User: The target is a response regulator from a Nitrososphaerota archaeon.

Target sequence: MEENGSLKTMIVDDEEDNLSLYKDYLSSKGHQVTSSLTANNIMDEYENTHPDITIIDYKLPGKDGIDAAIELLTKYPSAPILFVTAYDNLNKEILRNHIFENKHIDILLKPVKLIKIETCMFNLVYKDKDSIIPHLRN

Starting minibinder sequence: MSEEERRRERLKRRARRILIELDEKYGPGTDDARFFQKIQQFEFELIRSEKLTEESVEERRRLLEAQIKAHIRAERRRKRRGGRR

This is the structural model for those sequences.
């Protein structure tokens, strides 16, 4: 793994078991993790914590993850966003909406190994976004 | 928070750490993330239950590790046969 620093990470997932596991995992790697069960106050939480990366599930009660991502990217176009979700049609919805063009976005479809989550976090924060978009088009 | 609640939270963290350790140790050896999700769900069931004890957590680690090893061996056998055909 490349030498990469500690990241401030915000995680949103409506399943508490998932949040607890992801938080324990990423904290064990030295990252600062804040978590929420909903995206309803995503902008306030983002502005209070200024995370290096936001990890979010698409299917959430209330404000869903794609609406939350649109809200964030409207004000913070460079915000890195990683979707970790079981919803396999999300790539089509992302490609359909021009707000996601040339943004730091990737999708990990559940089921996903924990180590893959951190690797993708580093790719989004430290690498060119062009390397991410081609695999989403399938 | 009571002493028993603190002990239970420590046990939950230990159970989650087992998942983390097994993912790190065996995850690179397979592309089958679906199996690891099943392992996660199996351990979440223990974490939510009233049967969460130091003994049940350690017993589950041995069980989960054996299941992962067996799964990876079976996956490798299938790939060898498929690769020859």
């Amino acid at each position: 793994m490349e030498e990469n620093g500690s990241l401030k990470t915000m995680i949103v997932d409506d399943e508490e078991d998932n949040l607890s596991l992801y938080k324990d995992y990423l904290s064990s790697k030295g990252h600062q993790v804040t978590s929420s069960l909903t995206a309803n106050n995503i902008m306030d939480e983002y502005e209070n914590t200024h995370p290096d990366i936001t990890i979010i599930d698409y299917k959430l009660p209330g404000k869903d993850g794609i609406d939350a991502a649109i809200e964030l990217l409207t004000k913070y176009p460079s915000a890195p966003i990683l979707f970790v979700t079981a919803y396999d049609n999300l790539n089509k919805e992302i490609l359909r909406n021009h707000i996601f063009e040339n943004k730091h976005i990737d999708i990990l479809l559940k089921p996903v190994k924990l180590i893959k989550i951190e690797t993708c976090m580093f790719n989004l924060v430290y690498k060119d976004k062009d390397s991410i978009i081609p695999h989403l088009r399938n | 928070m009571s002493e028993e609640e603190r002990r239970r939270e420590r046990l939950k963290r230990r159970a989650r750490r087992i998942l983390i350790e097994l993912d790190e140790k065996y995850g690179p050896g397979t592309d089958d993330a679906r199996f690891f999700q099943k392992i996660q769900q199996f351990e979440f069931e223990l974490i939510r239950s009233e049967k969460l004890t130091e003994e049940s957590v350690e017993e589950r680690r041995r069980l989960l590790e054996a299941q992962i090893k067996a799964h990876i061996r079976a996956e490798r056998r299938r790939k060898r046969r498929g690769g020859r055909r």

Expert: All structures and outcomes here are computed, with each effect judged by a model's score and nothing measured in a lab.

User: What happens if the binder gets R to A at position 16 and R to N at position 48?

Expert: Predicted binding is much weaker. In the parent sequence, R16 on helix 1 lies against target S20, L21 and D24, forming a salt bridge with D24, while R48 on helix 2 pairs with target D17. The mutant cannot be placed reliably, plausibly because neither replacement can balance an acidic partner.

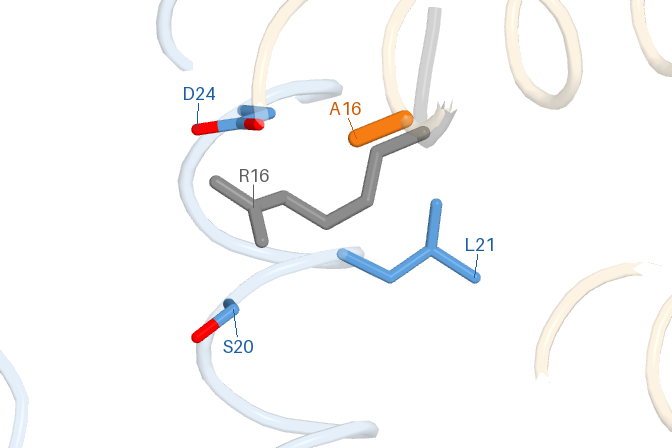
R to A at position 16, overlaid on the parent's pose, with the old side chain gray, the new one orange and target S20, L21 and D24 blue. These views use one predicted model apiece and draw its polar contacts as dashes; the description keeps to bonds found in a majority of the models.

User: What about R to P at position 16, I to A at 20, R to M at 34 and F to L at 44?

Expert: Predicted affinity falls sharply, and the binding mode is uncertain. The parent's I20 on helix 1 nestles against target L21, D24 and Y25. On helix 2, R34 meets target P111, and F44 covers target D17 and L21. Smaller side chains may leave L21 exposed, and proline can disrupt a helix.

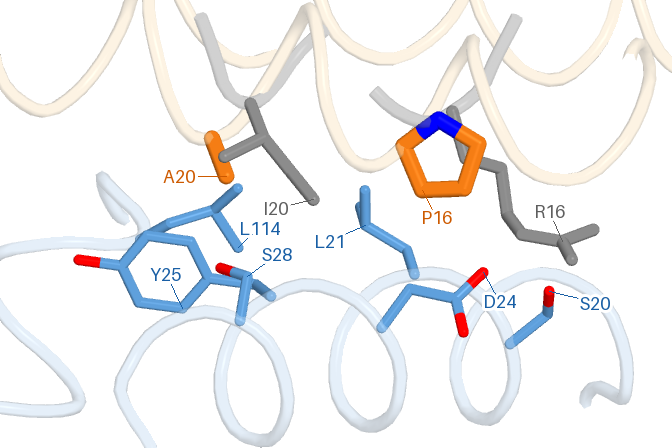
R to P at position 16 and I to A at 20, with target S20, L21, D24 and Y25.

User: How does the binder fare with R to K at position 13, L to W at 19, E to Y at 24 and Q to Y at 37?

Expert: It is far inferior by the score, with no dependable pose. On the parent's first helix, R13 grazes target D24, L19 touches target L21, and E24 pairs with target K29. Q37 on helix 2 rests against target P111. The aromatic replacements may crowd the interface, and tyrosine lacks E24's charge.

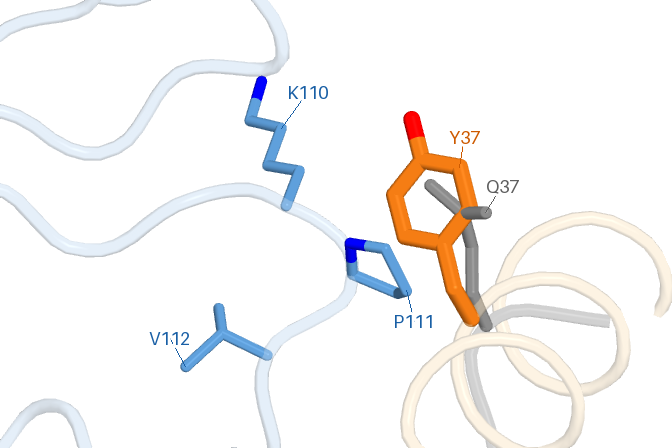
Q to Y at position 37, overlaid on the parent's pose near target K110, P111 and V112.

User: And R to K at position 16, R to L at 17, L to R at 19 and F to V at 44?

Expert: Predicted binding is greatly reduced, and the new contacts are unresolved. The parent's R17 only skims target S28, and lysine keeps the charge at 16. Likelier problems are a charge at 19 and a smaller side chain at 44, both beside the target's hydrophobic L21.

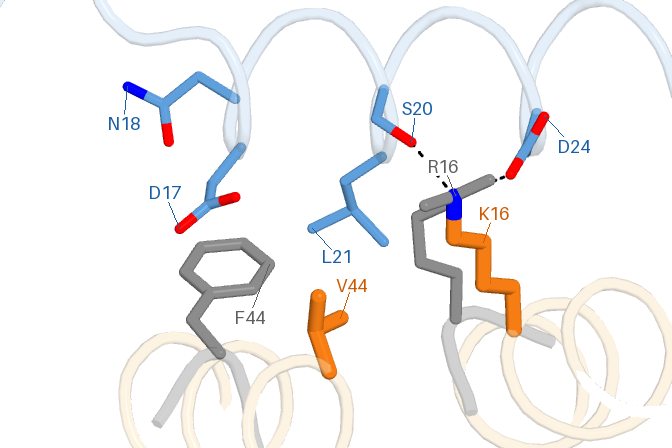
R to K at position 16 and F to V at 44, with target D17, S20, L21 and D24.

User: What do D to Q at position 23 and Q to N at 37 do?

Expert: The predicted effect is strongly negative. The parent's D23, on helix 1, touches target K113 and L114 and hydrogen-bonds to the backbone of L114 and I115. No reliable complex emerges. Neutral glutamine may accept those bonds less well, and the shorter asparagine may miss target P111.

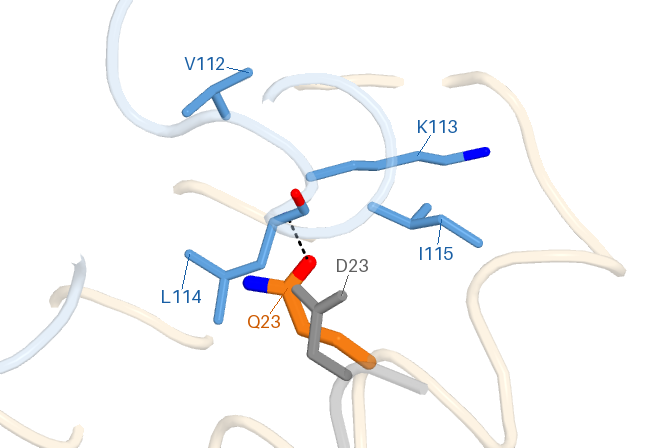
D to Q at position 23, with target V112, K113, L114 and I115.

User: Suppose it is D to V at position 23 and Q to E at 37?

Expert: Predicted affinity falls steeply, leaving the pose in doubt. Valine's side chain cannot make D23's hydrogen bonds to the target backbone, and glutamate adds a charge beside the target's nonpolar P111. Either could contribute.

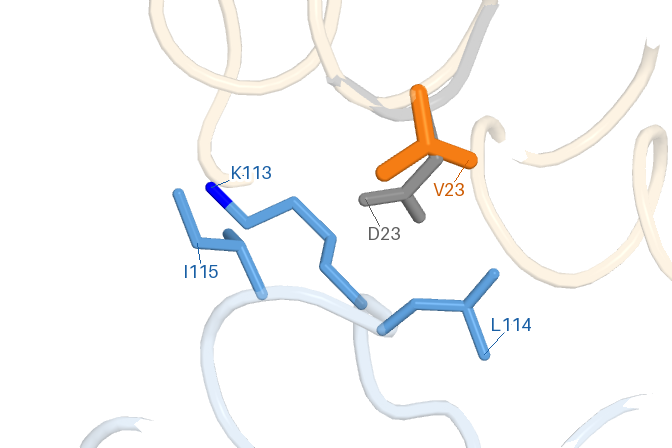
D to V at position 23, overlaid on the parent's pose beside target K113, L114 and I115.

User: What comes of E to R at position 24 with R to M at 34?

Expert: Predicted binding is far weaker, with no trustworthy placement. Reversing the charge at 24 probably turns attraction to target K29 into repulsion, although the change at 34, next to target P111, may also matter.

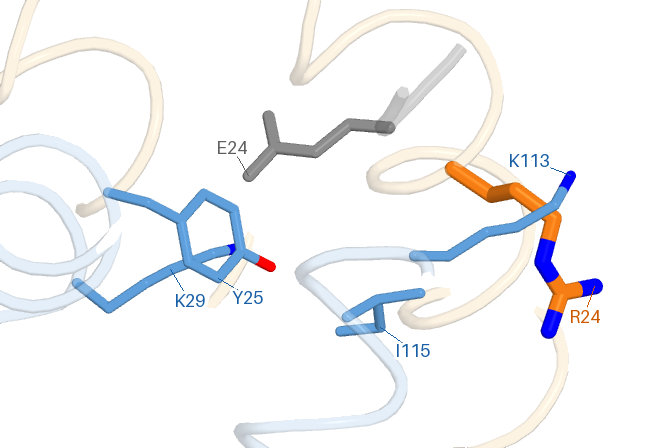
E to R at position 24, with target Y25, K29, K113 and I115.

User: How about R to Y at position 16, R to M at 17, D to E at 23 and Q to R at 37?

Expert: This design is much inferior by the score, and its contacts are uncertain. Tyrosine cannot reproduce R16's salt bridge with target D24, and arginine brings bulk and charge toward target P111. Position 23 stays acidic, but its own effect cannot be separated out.

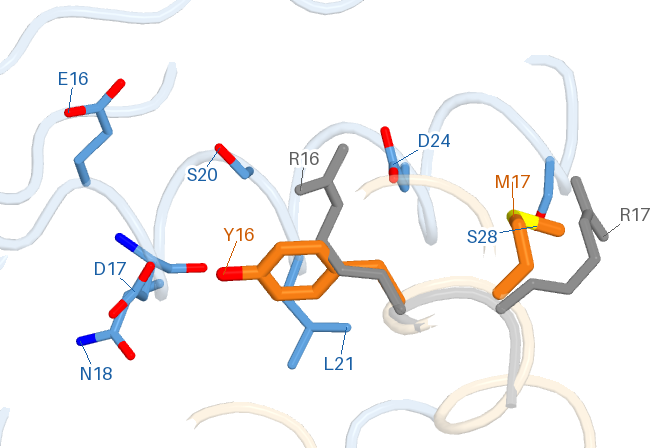
R to Y at position 16 and R to M at 17, overlaid on the parent's pose near target S20, L21, D24 and S28.

User: What follows from E to A at position 9 and R to H at 61?

Expert: Predicted binding is improved, and this becomes the parent sequence. Neither position 9 on helix 1 nor 61 on helix 3 makes lasting contact with the target, before or after, so contacts do not explain the gain.

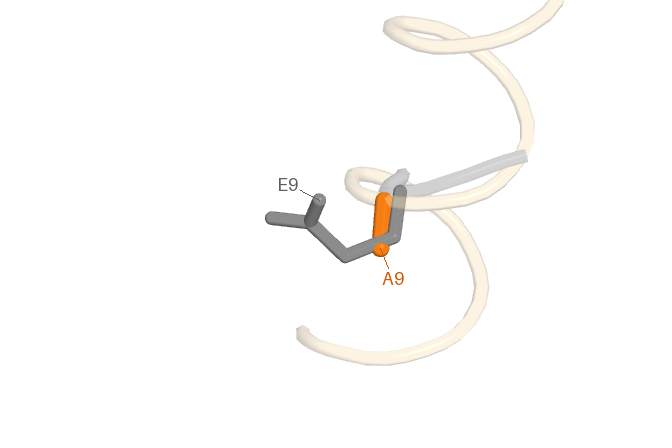
E to A at position 9, with no target residue close enough to draw.

User: What about F to I at position 44 and R to M at 48?

Expert: Predicted affinity drops a long way, and the model cannot settle on a pose. Isoleucine offers less surface than F44 to target D17 and L21, while methionine cannot form R48's salt bridge with D17. Hydrophobicity alone seems insufficient for this pair.

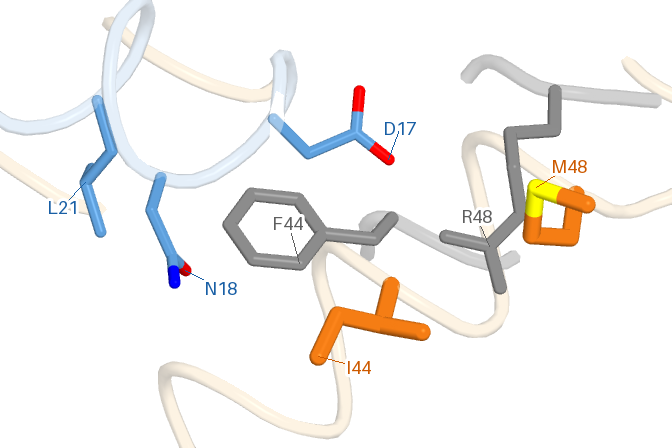
F to I at position 44 and R to M at 48, with target D17, N18 and L21.

User: And R to Y at position 13, E to D at 24, T to Y at 30 and F to L at 44?

Expert: The predicted effect is heavily negative, with the binding mode unresolved. In the parent, loop residue T30 makes a backbone hydrogen bond to target K113, which a bulky ring might disturb. Aspartate may also fall short of target K29, and leucine may cover target L21 less fully.

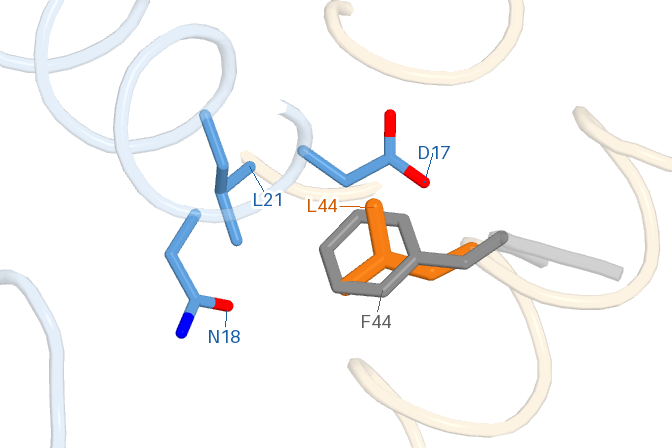
F to L at position 44, with target D17, N18 and L21.

User: What happens with I to T at position 20, E to F at 24, D to L at 31 and F to L at 44?

Expert: Predicted binding is severely reduced, and no pose is dependable. The parent's D31, in the loop, only brushes target K113. The other mutations remove the charge facing target K29 and shrink the hydrophobic cover over target L21, which may cost more.

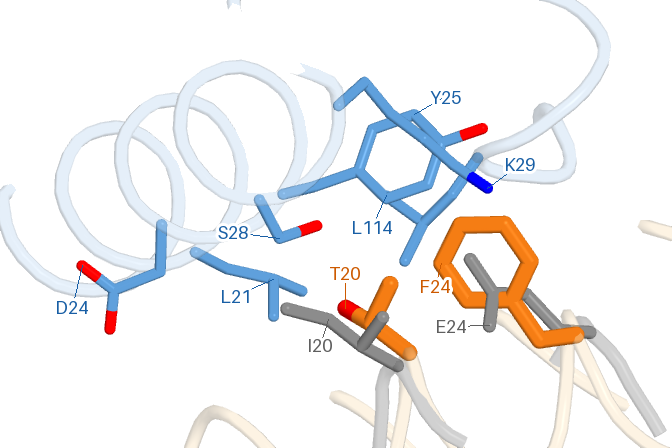
I to T at position 20 and E to F at 24, overlaid on the parent's pose near target L21, Y25 and K29.

User: How do D to E at position 23, F to W at 36, E to M at 43 and E to A at 45 fare?

Expert: Predicted affinity rises, and all four carry forward in the parent sequence. E23 keeps the hydrogen bond to the backbone of target L114 and touches K113 too. On helix 2, W36 leans on K113, where phenylalanine made no regular contact, while 43 and 45 stay out of the interface. Binder D31 also gains a salt bridge with K113. Enclosing this lysine's long stem and pairing its charge may explain the gain, but no single mutation can be credited.

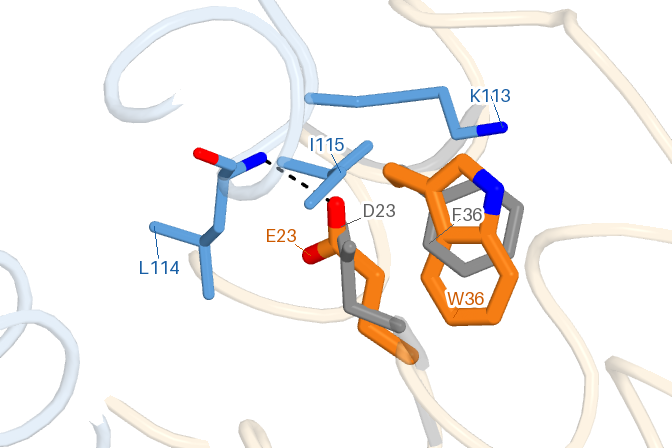
D to E at position 23 and F to W at 36, with target K113, L114 and I115.

User: What do E to Y at position 23 and F to R at 44 do?

Expert: Predicted binding is much weaker, and the binder has no clear placement. Tyrosine may be too large for E23's spot by the backbone of target L114. Arginine could in principle pair with target D17, but it removes the ring lying against L21.

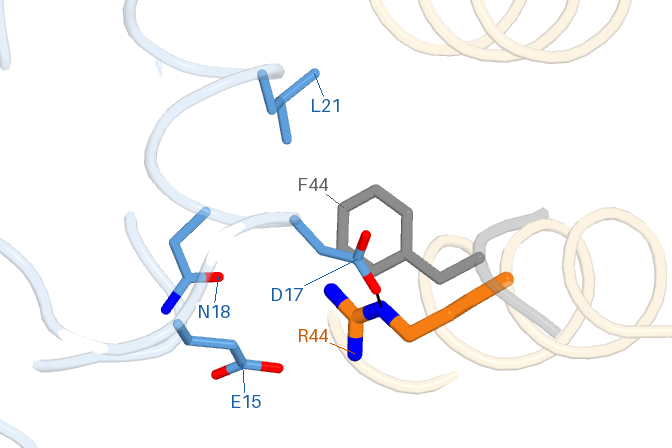
F to R at position 44, with target E15, D17, N18 and L21.

User: What about R to K at position 16, I to W at 20, E to N at 23 and A to W at 33?

Expert: The design is far inferior by the score. K16 retains the salt bridge to target D24, W20 additionally reaches target L114, and N23 bonds to the backbone of V112 and L114. On helix 2, A33 touched target P111 and V112, whereas W33 meets A86, K110 and P111. The binder shifts, perhaps to fit the tryptophans. Despite new contacts, it loses E24's salt bridge to target K29 and the backbone bonds from G27 and T30 to target K113.

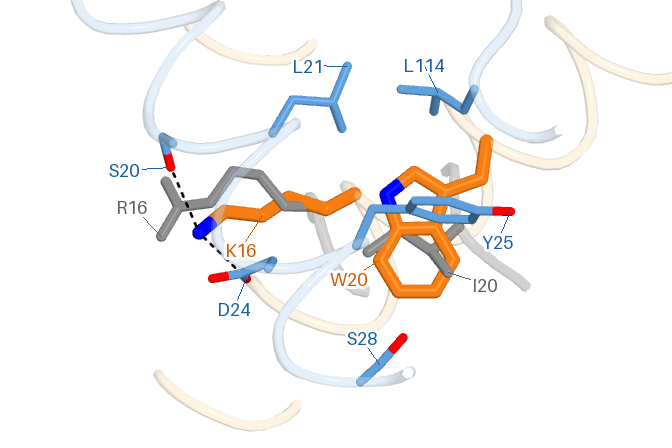
R to K at position 16 and I to W at 20, with target L21, D24, Y25 and L114.

User: And R to S at position 16 with R to G at 48?

Expert: Predicted affinity falls substantially. S16 hydrogen-bonds to target D24 but no longer reaches S20 or L21, and G48 loses touch with target D17. Losing both salt bridges is a likely cause.

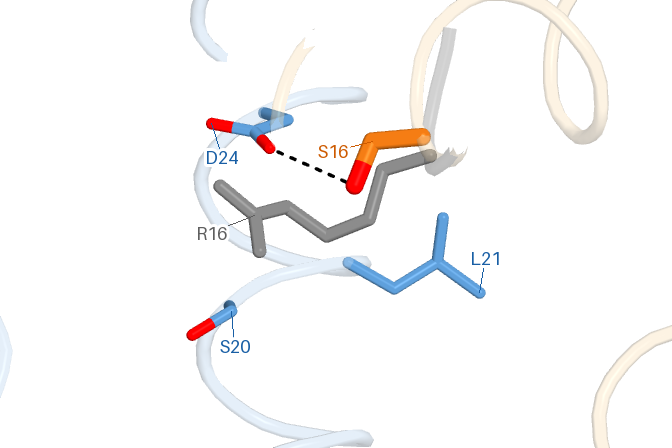
R to S at position 16, with target S20, L21 and D24.

User: What comes of E to M at position 23, D to W at 31, A to D at 33 and W to S at 36?

Expert: Predicted binding is sharply reduced. M23 touches target L114 without a hydrogen bond, W31 only grazes K113, D33 keeps P111 but loses V112, and S36 leaves K113. Binder G27 and T30 lose their backbone bonds, and R34 separates from target P111. The hold on this target loop appears to loosen broadly.

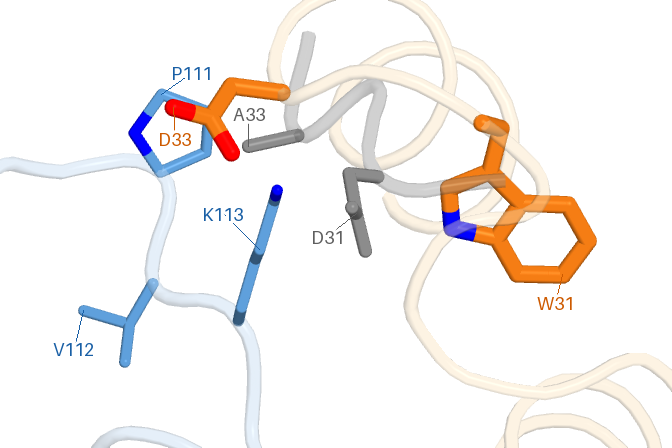
D to W at position 31 and A to D at 33, with target P111, V112 and K113.

User: How about E to Q at position 23, F to W at 44, I to V at 47 and R to N at 48?

Expert: The predicted effect is strongly negative. Q23 bonds to the backbone of target K113 and L114, while W44 keeps F44's contacts and adds a hydrogen bond to target N18. V47 loses a marginal contact with target D17, and N48 replaces the salt bridge there with a hydrogen bond. The lost charges may outweigh the added bonds.

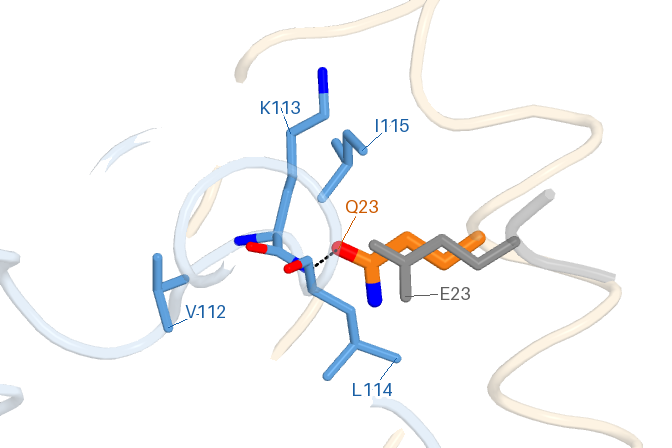
E to Q at position 23, with target V112, K113, L114 and I115.

User: Which design is best overall, and what does this target want?

Expert: The best combines A9, E23, W36, M43, A45 and H61. Its predicted binding is far stronger than the starting design's, and its modelled interface is confident.

Final sequence: MSEEERRRARLKRRARRILIELEEKYGPGTDDARFWQKIQQFMFALIRSEKLTEESVEERHRLLEAQIKAHIRAERRRKRRGGRR

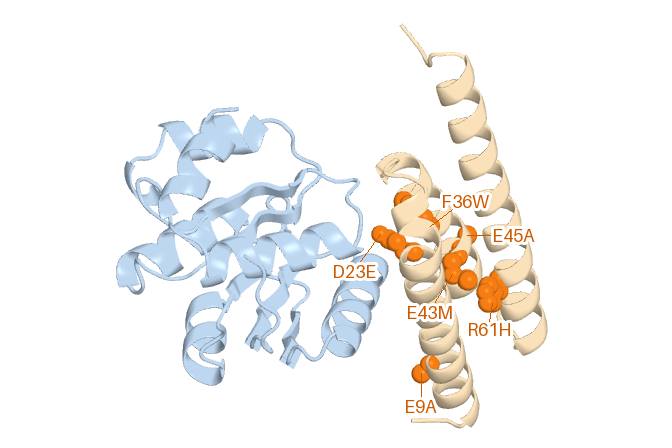
The final complex, with the target pale blue, the binder pale orange and side chains that differ from the start as orange spheres.

Because mutations always come in groups, individual preferences are inferences. Along the target's helix, the predictions favor binder R16 and R48 opposite D24 and D17, and binder E24 opposite K29. They also favor hydrophobic L19, I20 and F44 around target L21.

At the target's loop, they favor an acidic residue at binder position 23 bonding to the backbone of nearby L114, with D31, W36 and the backbones of G27 and T30 engaging K113. A small A33, with R34 and Q37, suits target P111.

The predictions argue against removing or reversing the paired charges, shrinking the hydrophobic cover on L21, or adding bulk at binder positions 20 and 33.